# Supplementary Note: Substitutions in a Designed Minibinder against a Peptidase M15C Domain-Containing Protein

The target is a Peptidase M15C domain-containing protein from Nitrosomonadales; the sequence shown may be one domain of it.

Target sequence: MSSRSLDDLNQATMQRAVIHMQLCAAKGVELLIYCTLRSNAEQTALYSIGRTKDGKIVTNARAGESAHNPDEFGKASAYDCCPMIGGKPMWDSNHPSWKIVGSCGEEAGLLWAGRWTGKLKESCHFQDPNWRNPT

Starting binder sequence: PSDEEIEEFVEEIVEIVLDDPDIELSDENVELLKEFLQSLLENYRDMRDNGNLDDADDMFYRHFAEQVVDLSGSPVPALDEILDMVQEFFSR

Every structure described here is a computed model, and every statement about binding rests on a score calculated from such models, not on a measurement.

## 1. Met47Tyr + Gly73Ile + Pro75Leu

The Met47Tyr + Gly73Ile + Pro75Leu variant of the binder is predicted to lose affinity, by a wide margin. In the starting design, Met47 on helix 2 lies against the target's Asp92, while Pro75, in the loop before helix 4, covers the target's Ile49 and Lys53. Gly73, in the same loop, only grazes the target's Glu42 and Ala45. The variant has no reliably modelled placement on the target, so its new contacts cannot be read. One possible reason is that bulkier side chains fit poorly in this loop, but the three substitutions are not separated. The starting design remains the running best.

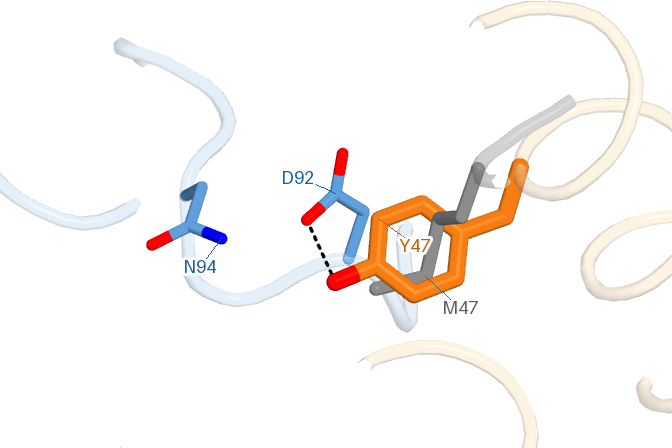
Close-up of Met47Tyr, with the old side chain in gray, the new one in orange and the target's Asp92 and Asn94 in blue. In every panel, a dashed line is a polar contact in that particular model; the discussion ignores those that don't recur across predictions.

## 2. Leu32Tyr

Binding to the target after Leu32Tyr: improved, tentatively, according to the prediction. Leu32, on helix 2, has no lasting contact with the target. Tyr32 lies against the target's Arg4. An aromatic ring is a good partner for a positively charged side chain, which probably accounts for the gain, and here a single substitution carries all of it. Leu32Tyr is carried forward in the new running best.

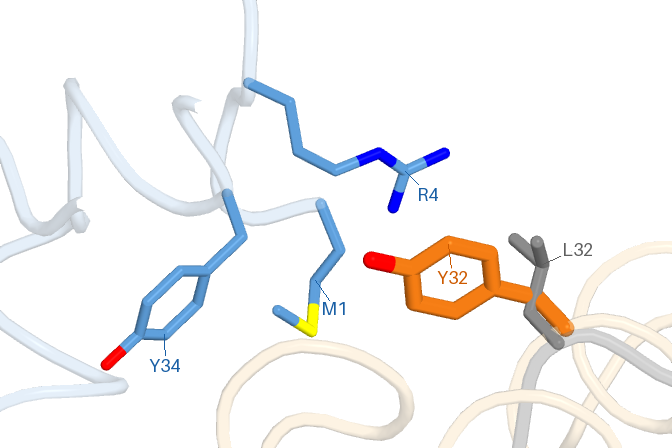
Close-up of Leu32Tyr, with the target's Met1, Arg4 and Tyr34.

## 3. Ala65Gln + Val69Ala + Leu71Arg

Affinity of the binder for the target following Ala65Gln + Val69Ala + Leu71Arg, with the running best as reference, is predicted to decrease. All three positions are on helix 3. Gln65 gains a hydrogen bond to the backbone of the target's Lys56 and packs against Val58. Val69, however, had rested on the target's Glu42, Ala45 and Leu46, and Ala69 makes only marginal contact with Leu46 and Ile49. Arg71 reaches the target's Met1 but sits near Arg4, a like charge. Nearby, the binder's Tyr61 and Arg62 lose their hydrogen bonds to the target's backbone. The smaller side chain at 69 may contribute to the loss, though the substitutions are not separated. The running best is unchanged.

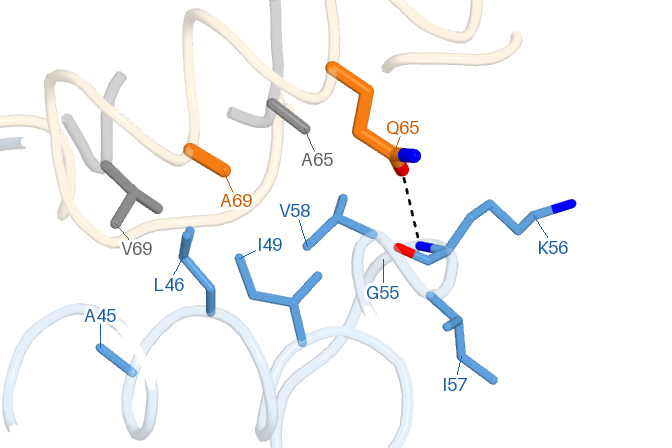
Close-up of Ala65Gln and Val69Ala, with the target's Ala45, Leu46, Ile49, Gly55, Lys56, Ile57 and Val58.

## 4. Tyr32Trp

The Tyr32Trp variant of the binder is predicted to keep its affinity. Tyr32 packs against the target's Arg4; Trp32 does the same and also touches the target's Tyr34. Elsewhere, the binder's Leu79 settles on the target's Ile49. The likely reading is that either large aromatic side chain satisfies this spot, and that the extra contact adds little. Tyr32 stays in the running best.

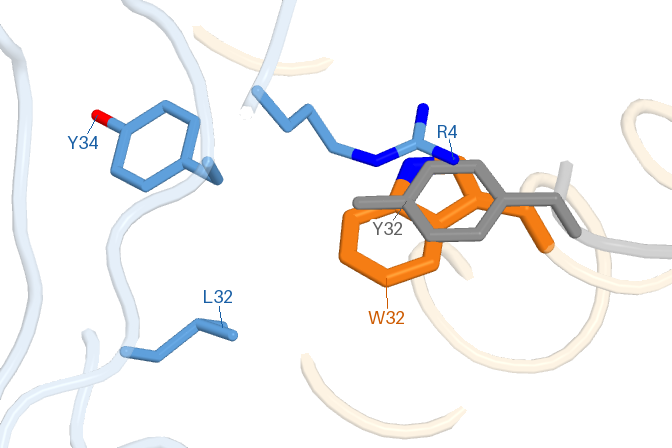
Close-up of Tyr32Trp, with the target's Arg4, Leu32 and Tyr34.

## 5. Asp58Arg + Ala65Val + Val69Thr

Binding to the target after Asp58Arg + Ala65Val + Val69Thr: reduced, tentatively, in the prediction. Position 58 has no steady contact before or after, and position 65 stays marginal, near the target's Ile49 and Val58. The clearest change is at 69, where valine covers the target's Glu42, Ala45 and Leu46 but threonine keeps only Leu46. The binder also loses Arg62's hydrogen bond to the backbone of Val58 and one from the backbone of Asp70 to Ser2. Threonine is more polar than valine, which may suit the greasy part of this surface less well, but the combination does not isolate it. The running best stands.

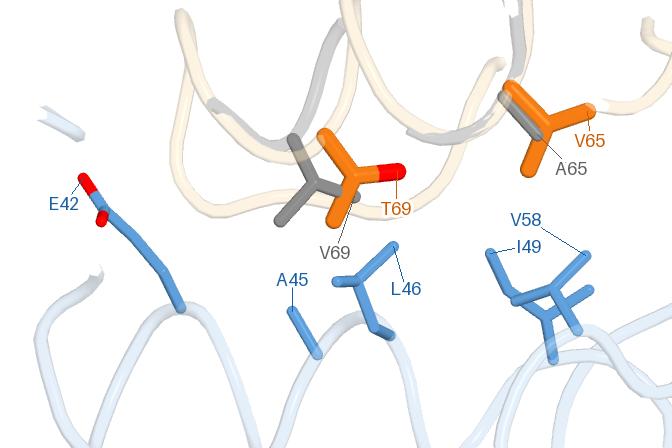
Close-up of Val69Thr and Ala65Val, with the target's Glu42, Ala45, Leu46, Ile49 and Val58.

## 6. Ser39Gly + Tyr61Phe + Leu71Lys

Affinity of the binder for the target following Ser39Gly + Tyr61Phe + Leu71Lys, with the running best as reference, is predicted to decrease greatly. Ser39 packs on the target's Pro89 and hydrogen-bonds to Trp91; Gly39 has no side chain to do either. Tyr61 lies across the target's Gly55, Lys56 and Val58 and hydrogen-bonds to the backbone of Lys56, whereas Phe61 holds no steady contact. Lys71 stays at the margin, as Leu71 did. The whole modelled pose shifts, and the salt bridge between the binder's Glu42 and the target's Lys88 disappears. The loss of polar groups at 39 and 61 is a plausible cause, with no way to divide it between them. The running best is kept.

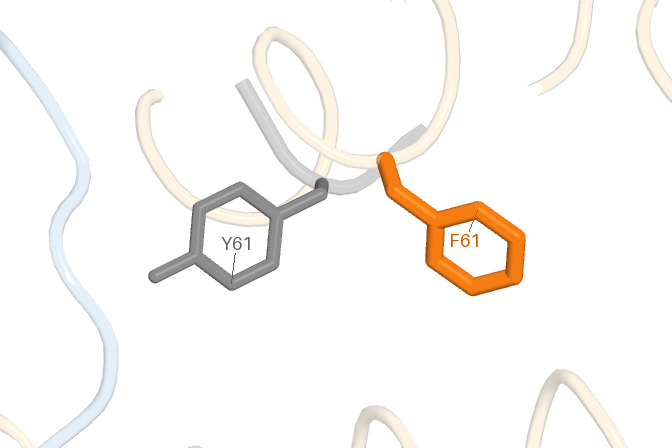
Close-up of Tyr61Phe, with the old binder laid onto the new pose and no target residue close enough to be drawn.

## 7. Glu7Arg + Asn52Arg + Pro77Ala

The Glu7Arg + Asn52Arg + Pro77Ala variant of the binder is predicted to gain affinity. Position 7, on helix 1, has no steady contact with either residue. Asn52, in the loop between helices 2 and 3, also has none, but Arg52 forms a salt bridge with the target's Asp92 and packs on Asn94. Ala77 just brushes the target's Asp54. Leu79 of the binder now packs on Ile49, while its Asp55 gives up a hydrogen bond to Asn94. The new pairing of opposite charges at 52 is the most visible candidate for the gain, although it was not tested alone. All three substitutions are carried forward in the new running best.

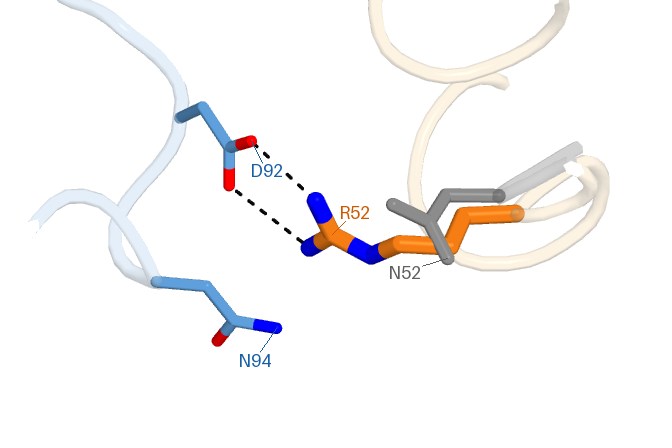
Close-up of Asn52Arg, with the target's Asp92 and Asn94.

## 8. Asn43Ser + Asp55Glu + Asp70Gln

Binding to the target after Asn43Ser + Asp55Glu + Asp70Gln: unchanged, tentatively, as far as the prediction shows. On helix 2, Asn43 hydrogen-bonds to the backbone of the target's Pro89 and Trp91; Ser43 keeps only the bond to Trp91, along with the packing there. Glu55 comes near the target's Asp92, a like charge. Asp70 forms a salt bridge with the target's Arg38 and hydrogen bonds with Ser2. Gln70 exchanges these for packing on Ser2 and Cys35 and a hydrogen bond to the backbone of Tyr34. New polar contacts may offset the lost charge pair. None of the three is carried forward.

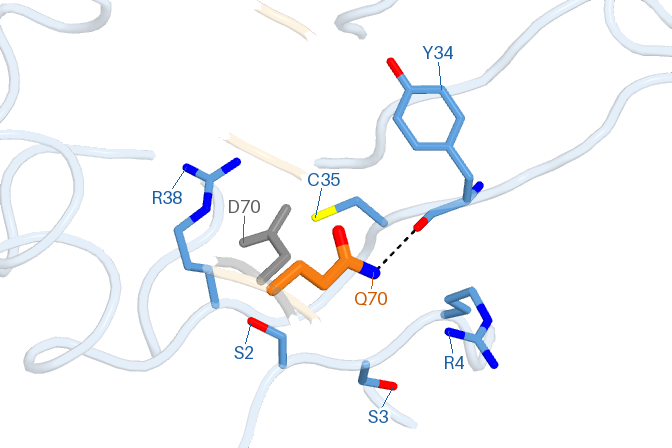
Close-up of Asp70Gln, with the target's Ser2, Ser3, Arg4, Tyr34, Cys35 and Arg38.

## 9. Asn43Ser + His63Lys + Met85Glu

Affinity of the binder for the target following Asn43Ser + His63Lys + Met85Glu, with the running best as reference, is predicted to be maintained. Ser43 again holds the backbone of the target's Trp91 and gives up that of Pro89. On helix 3, Lys63 packs on Trp91 just as His63 does. Position 85, on helix 4, has no steady contact in either form. The result fits an interface whose main contacts with Trp91 survive. The running best does not change.

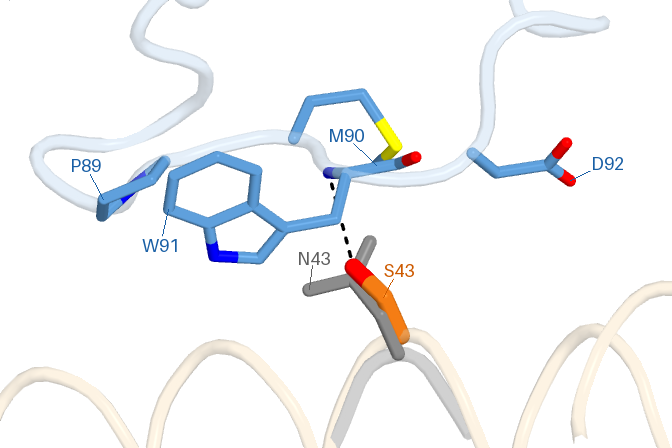
Close-up of Asn43Ser, with the target's Pro89, Met90, Trp91 and Asp92.

## 10. Leu40Arg + Glu66Gln + Ala77Leu

The Leu40Arg + Glu66Gln + Ala77Leu variant of the binder is predicted to lose affinity, and the drop is large. Before the change, Leu40 on helix 2 packs on the target's Trp91. Glu66 on helix 3 packs on Leu46, with the like-charged Asp80 nearby, and Ala77 barely meets Asp54. The model of the variant offers no trustworthy placement, so no new contacts can be described. Putting a charged side chain where a greasy one met Trp91 may be harmful, but the other two substitutions could share the blame. The running best is retained.

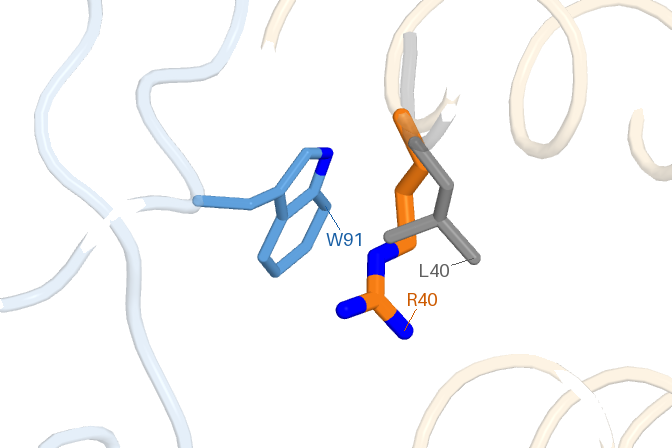
Close-up of Leu40Arg, with the variant laid onto the earlier design's pose and the target's Trp91 drawn.

## 11. Asn43Ser

Binding to the target after Asn43Ser: unchanged, tentatively, by the same kind of prediction. Tested alone, serine keeps the packing on the target's Trp91 and the hydrogen bond to its backbone, and loses the one to the backbone of Pro89. The binder's Tyr61 also lets go of Gly55. The bond to Trp91 may be enough at this position, since the smaller polar side chain costs nothing visible. Asn43 remains in the running best.

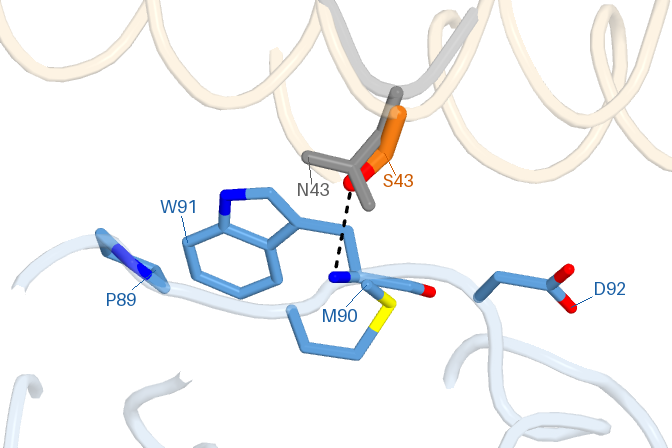
Close-up of Asn43Ser as a single substitution, with the target's Pro89, Met90, Trp91 and Asp92.

## 12. Pro1Met + Asn43Ser + Arg62Lys

Affinity of the binder for the target following Pro1Met + Asn43Ser + Arg62Lys, with the running best as reference, is predicted to increase. The binder's first residue touches nothing on the target in either form. Ser43 behaves as before, and alone it makes no clear difference. Arg62, on helix 3, only skims the target's Val58, Lys119, Lys121 and Glu122, while Lys62 hydrogen-bonds to the backbone of Val58 and packs on Glu122. Lysine's positive charge beside Glu122 may help, but Arg62Lys was not tested by itself. All three substitutions enter the new running best.

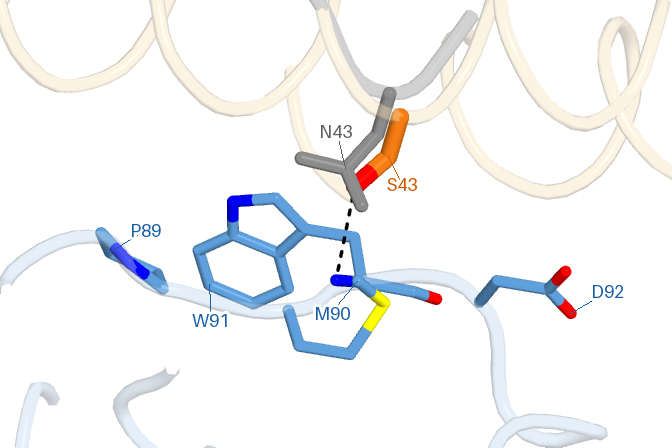
Close-up of Asn43Ser in the variant with Pro1Met and Arg62Lys, with the target's Pro89, Met90, Trp91 and Asp92.

## 13. Glu66Met

The Glu66Met variant of the binder is predicted to keep its affinity. Glu66 packs on the target's Leu46 but lies near Asp80, which is also negative. Met66 removes that like charge, keeps Leu46 and adds Val58. The contacts alone would suggest some gain, and they do not explain why none appears. Glu66 stays in the running best.

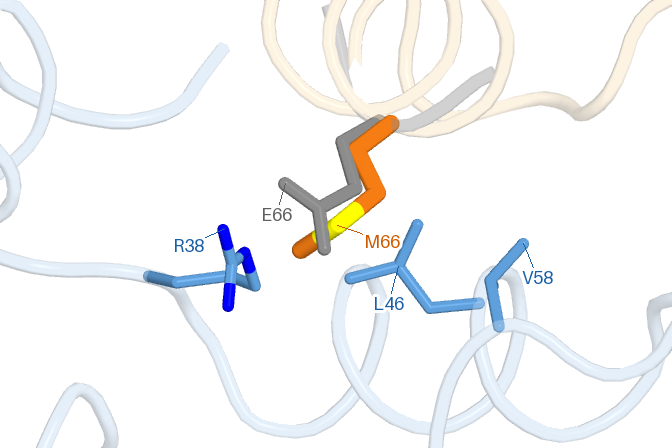
Close-up of Glu66Met, with the target's Arg38, Leu46 and Val58.

## 14. Met59His

Binding to the target after Met59His: reduced, tentatively, in the model's estimate. Met59, on helix 3, packs on the target's Trp91. His59 still does, and it adds a hydrogen bond to the backbone of Trp91, so the listed contacts do not account for the loss. A possible reason is that the more polar histidine suits this greasy contact less well than methionine. Met59 is kept in the running best.

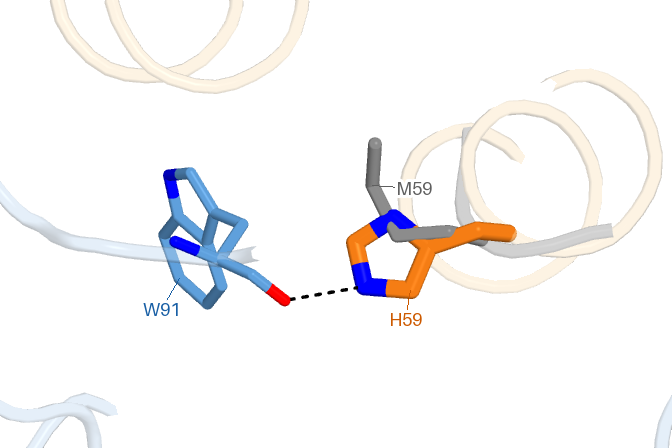
Close-up of Met59His, with the target's Trp91.

## 15. Leu40Met + Ser43Leu + Leu83Phe

Affinity of the binder for the target following Leu40Met + Ser43Leu + Leu83Phe, with the running best as reference, is predicted to decrease. Met40 packs on the target's Trp91 as Leu40 does, and position 83, on helix 4, only brushes Lys56 in both forms. Leu43 spreads over the target's Met90, Trp91 and Asp92 but cannot replace serine's hydrogen bond to the backbone of Trp91. The binder's Leu79 also leaves Ile49. The missing hydrogen bond is one likely factor, not isolated from the rest. The running best holds.

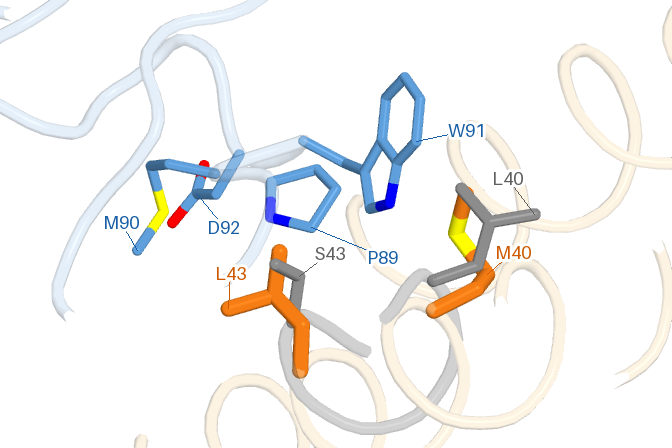
Close-up of Ser43Leu and Leu40Met, with the target's Pro89, Met90, Trp91 and Asp92.

## 16. Leu40Ile + Ala65Tyr + Gln67Val

The Leu40Ile + Ala65Tyr + Gln67Val variant of the binder is predicted to lose affinity. Ile40 still packs on the target's Trp91, and Val67 gives up a faint touch on Tyr34. Tyr65 gains much more than Ala65 had: a hydrogen bond to the backbone of Lys56, and packing on Lys56 and Val58. Its neighbors pay, however, as the binder's Tyr61 loses Val58 and its bond to the backbone of Lys56, and Lys62 loses its packing on Glu122. The bulky Tyr65 may be crowding a patch already in use. The running best is not replaced.

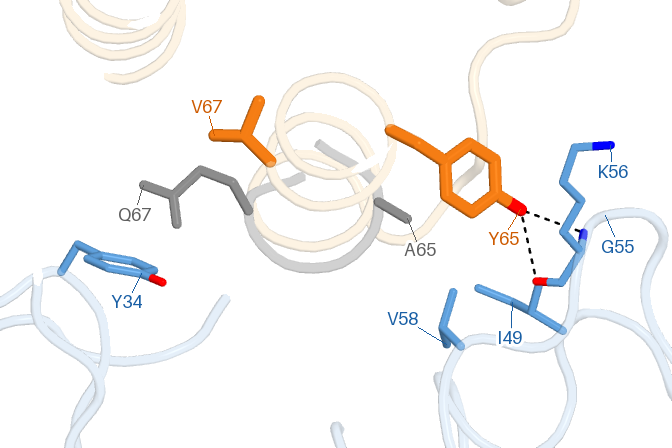
Close-up of Ala65Tyr and Gln67Val, with the target's Tyr34, Ile49, Gly55, Lys56 and Val58.

## 17. Glu66Asp + Gln67Pro + Leu71Ile

Binding to the target after Glu66Asp + Gln67Pro + Leu71Ile: greatly reduced, tentatively, as computed. Asp66 swaps its packing on the target's Leu46 for a salt bridge with Arg38, still close to Asp80. Pro67 loses the slight touch on Tyr34, and Ile71 grazes Met1 and Arg4 as Leu71 did. These contacts hardly explain so large a drop. Proline tends to disrupt helices, and position 67 lies in helix 3, so damage to the binder's own fold is a reasonable suspicion. The running best is unaffected.

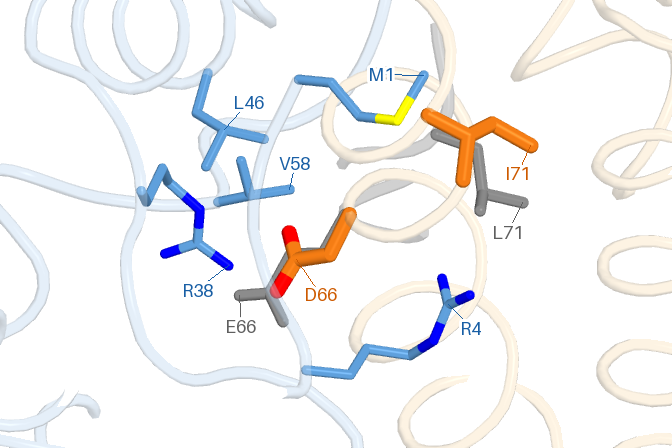
Close-up of Glu66Asp and Leu71Ile, with the target's Met1, Arg4, Arg38, Leu46 and Val58.

## 18. Phe36Met + Arg52Glu + Lys62Arg

Affinity of the binder for the target following Phe36Met + Arg52Glu + Lys62Arg, with the running best as reference, is predicted to decrease greatly. In the running best, Phe36 on helix 2 packs on the target's Trp91, Arg52 pairs with Asp92, and Lys62 engages Val58 and Glu122. With all three replaced, the model no longer settles on a dependable pose. Glu52 would bring a negative charge toward the negative Asp92, a likely but unisolated contributor. The variant is not carried forward.

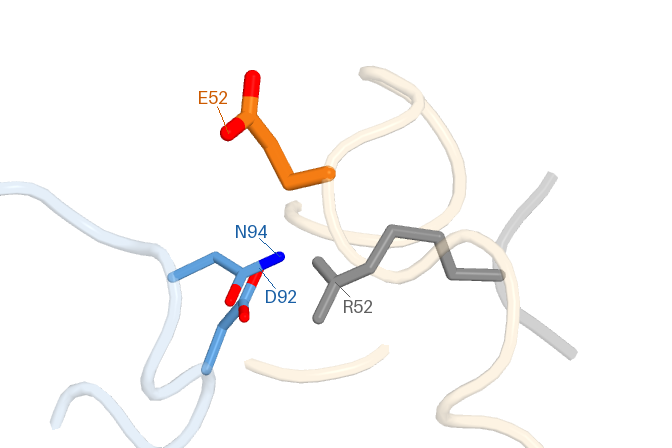
Close-up of Arg52Glu, with the variant laid onto the earlier design's pose and the target's Asp92 and Asn94 drawn.

## Overall best design

The best design overall is the Pro1Met + Asn43Ser + Arg62Lys variant, which also carries Leu32Tyr, Glu7Arg, Asn52Arg and Pro77Ala. It is predicted to bind far better than the starting design.

Final binder sequence: MSDEEIREFVEEIVEIVLDDPDIELSDENVEYLKEFLQSLLESYRDMRDNGRLDDADDMFYKHFAEQVVDLSGSPVAALDEILDMVQEFFSR

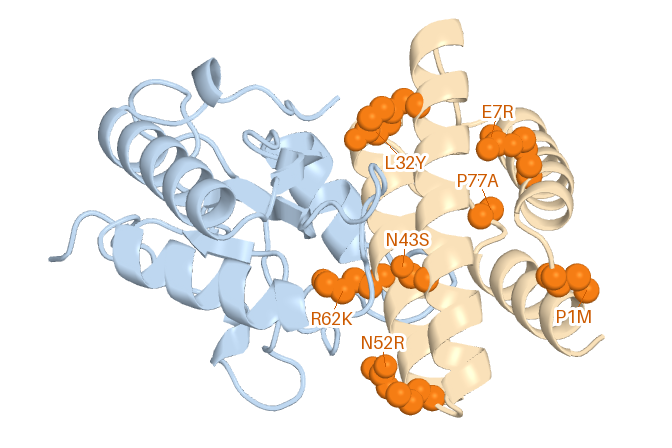
The whole final complex, with the target in pale blue, the binder in pale orange and the side chains that differ from the start as orange spheres.

## What this target wants from a binder

The predictions favor a binder built around the target's Trp91. Phe36, Leu40 and Met59 supply greasy contact there, and Met59His alone is unfavorable; changes at 36 and 40 appear only in losing combinations. Position 43 needs a small polar side chain that reaches the backbone of Trp91: asparagine and serine serve equally, while leucine loses in company. Position 63 tolerates histidine or lysine.

Around this center, charge and aromaticity matter. An aromatic side chain at 32, tyrosine or tryptophan, suits the target's Arg4. A positive charge at 52 suits Asp92, and lysine at 62 suits Val58 and Glu122, though both gains came in combinations. Tyr61 and Ser39 appear worth keeping for their hydrogen bonds, again on combined evidence.

On helix 3, valine at 69 is favored over alanine or threonine, and a small residue at 65 over larger ones, but no single test confirms either. Position 66 accepts glutamate or methionine, and 70 appears to accept aspartate or glutamine. What to avoid, with the same caution, is negative charge facing Asp92, proline within helix 3, and bulk that displaces neighbors already in contact. More contacts do not by themselves predict a better binder.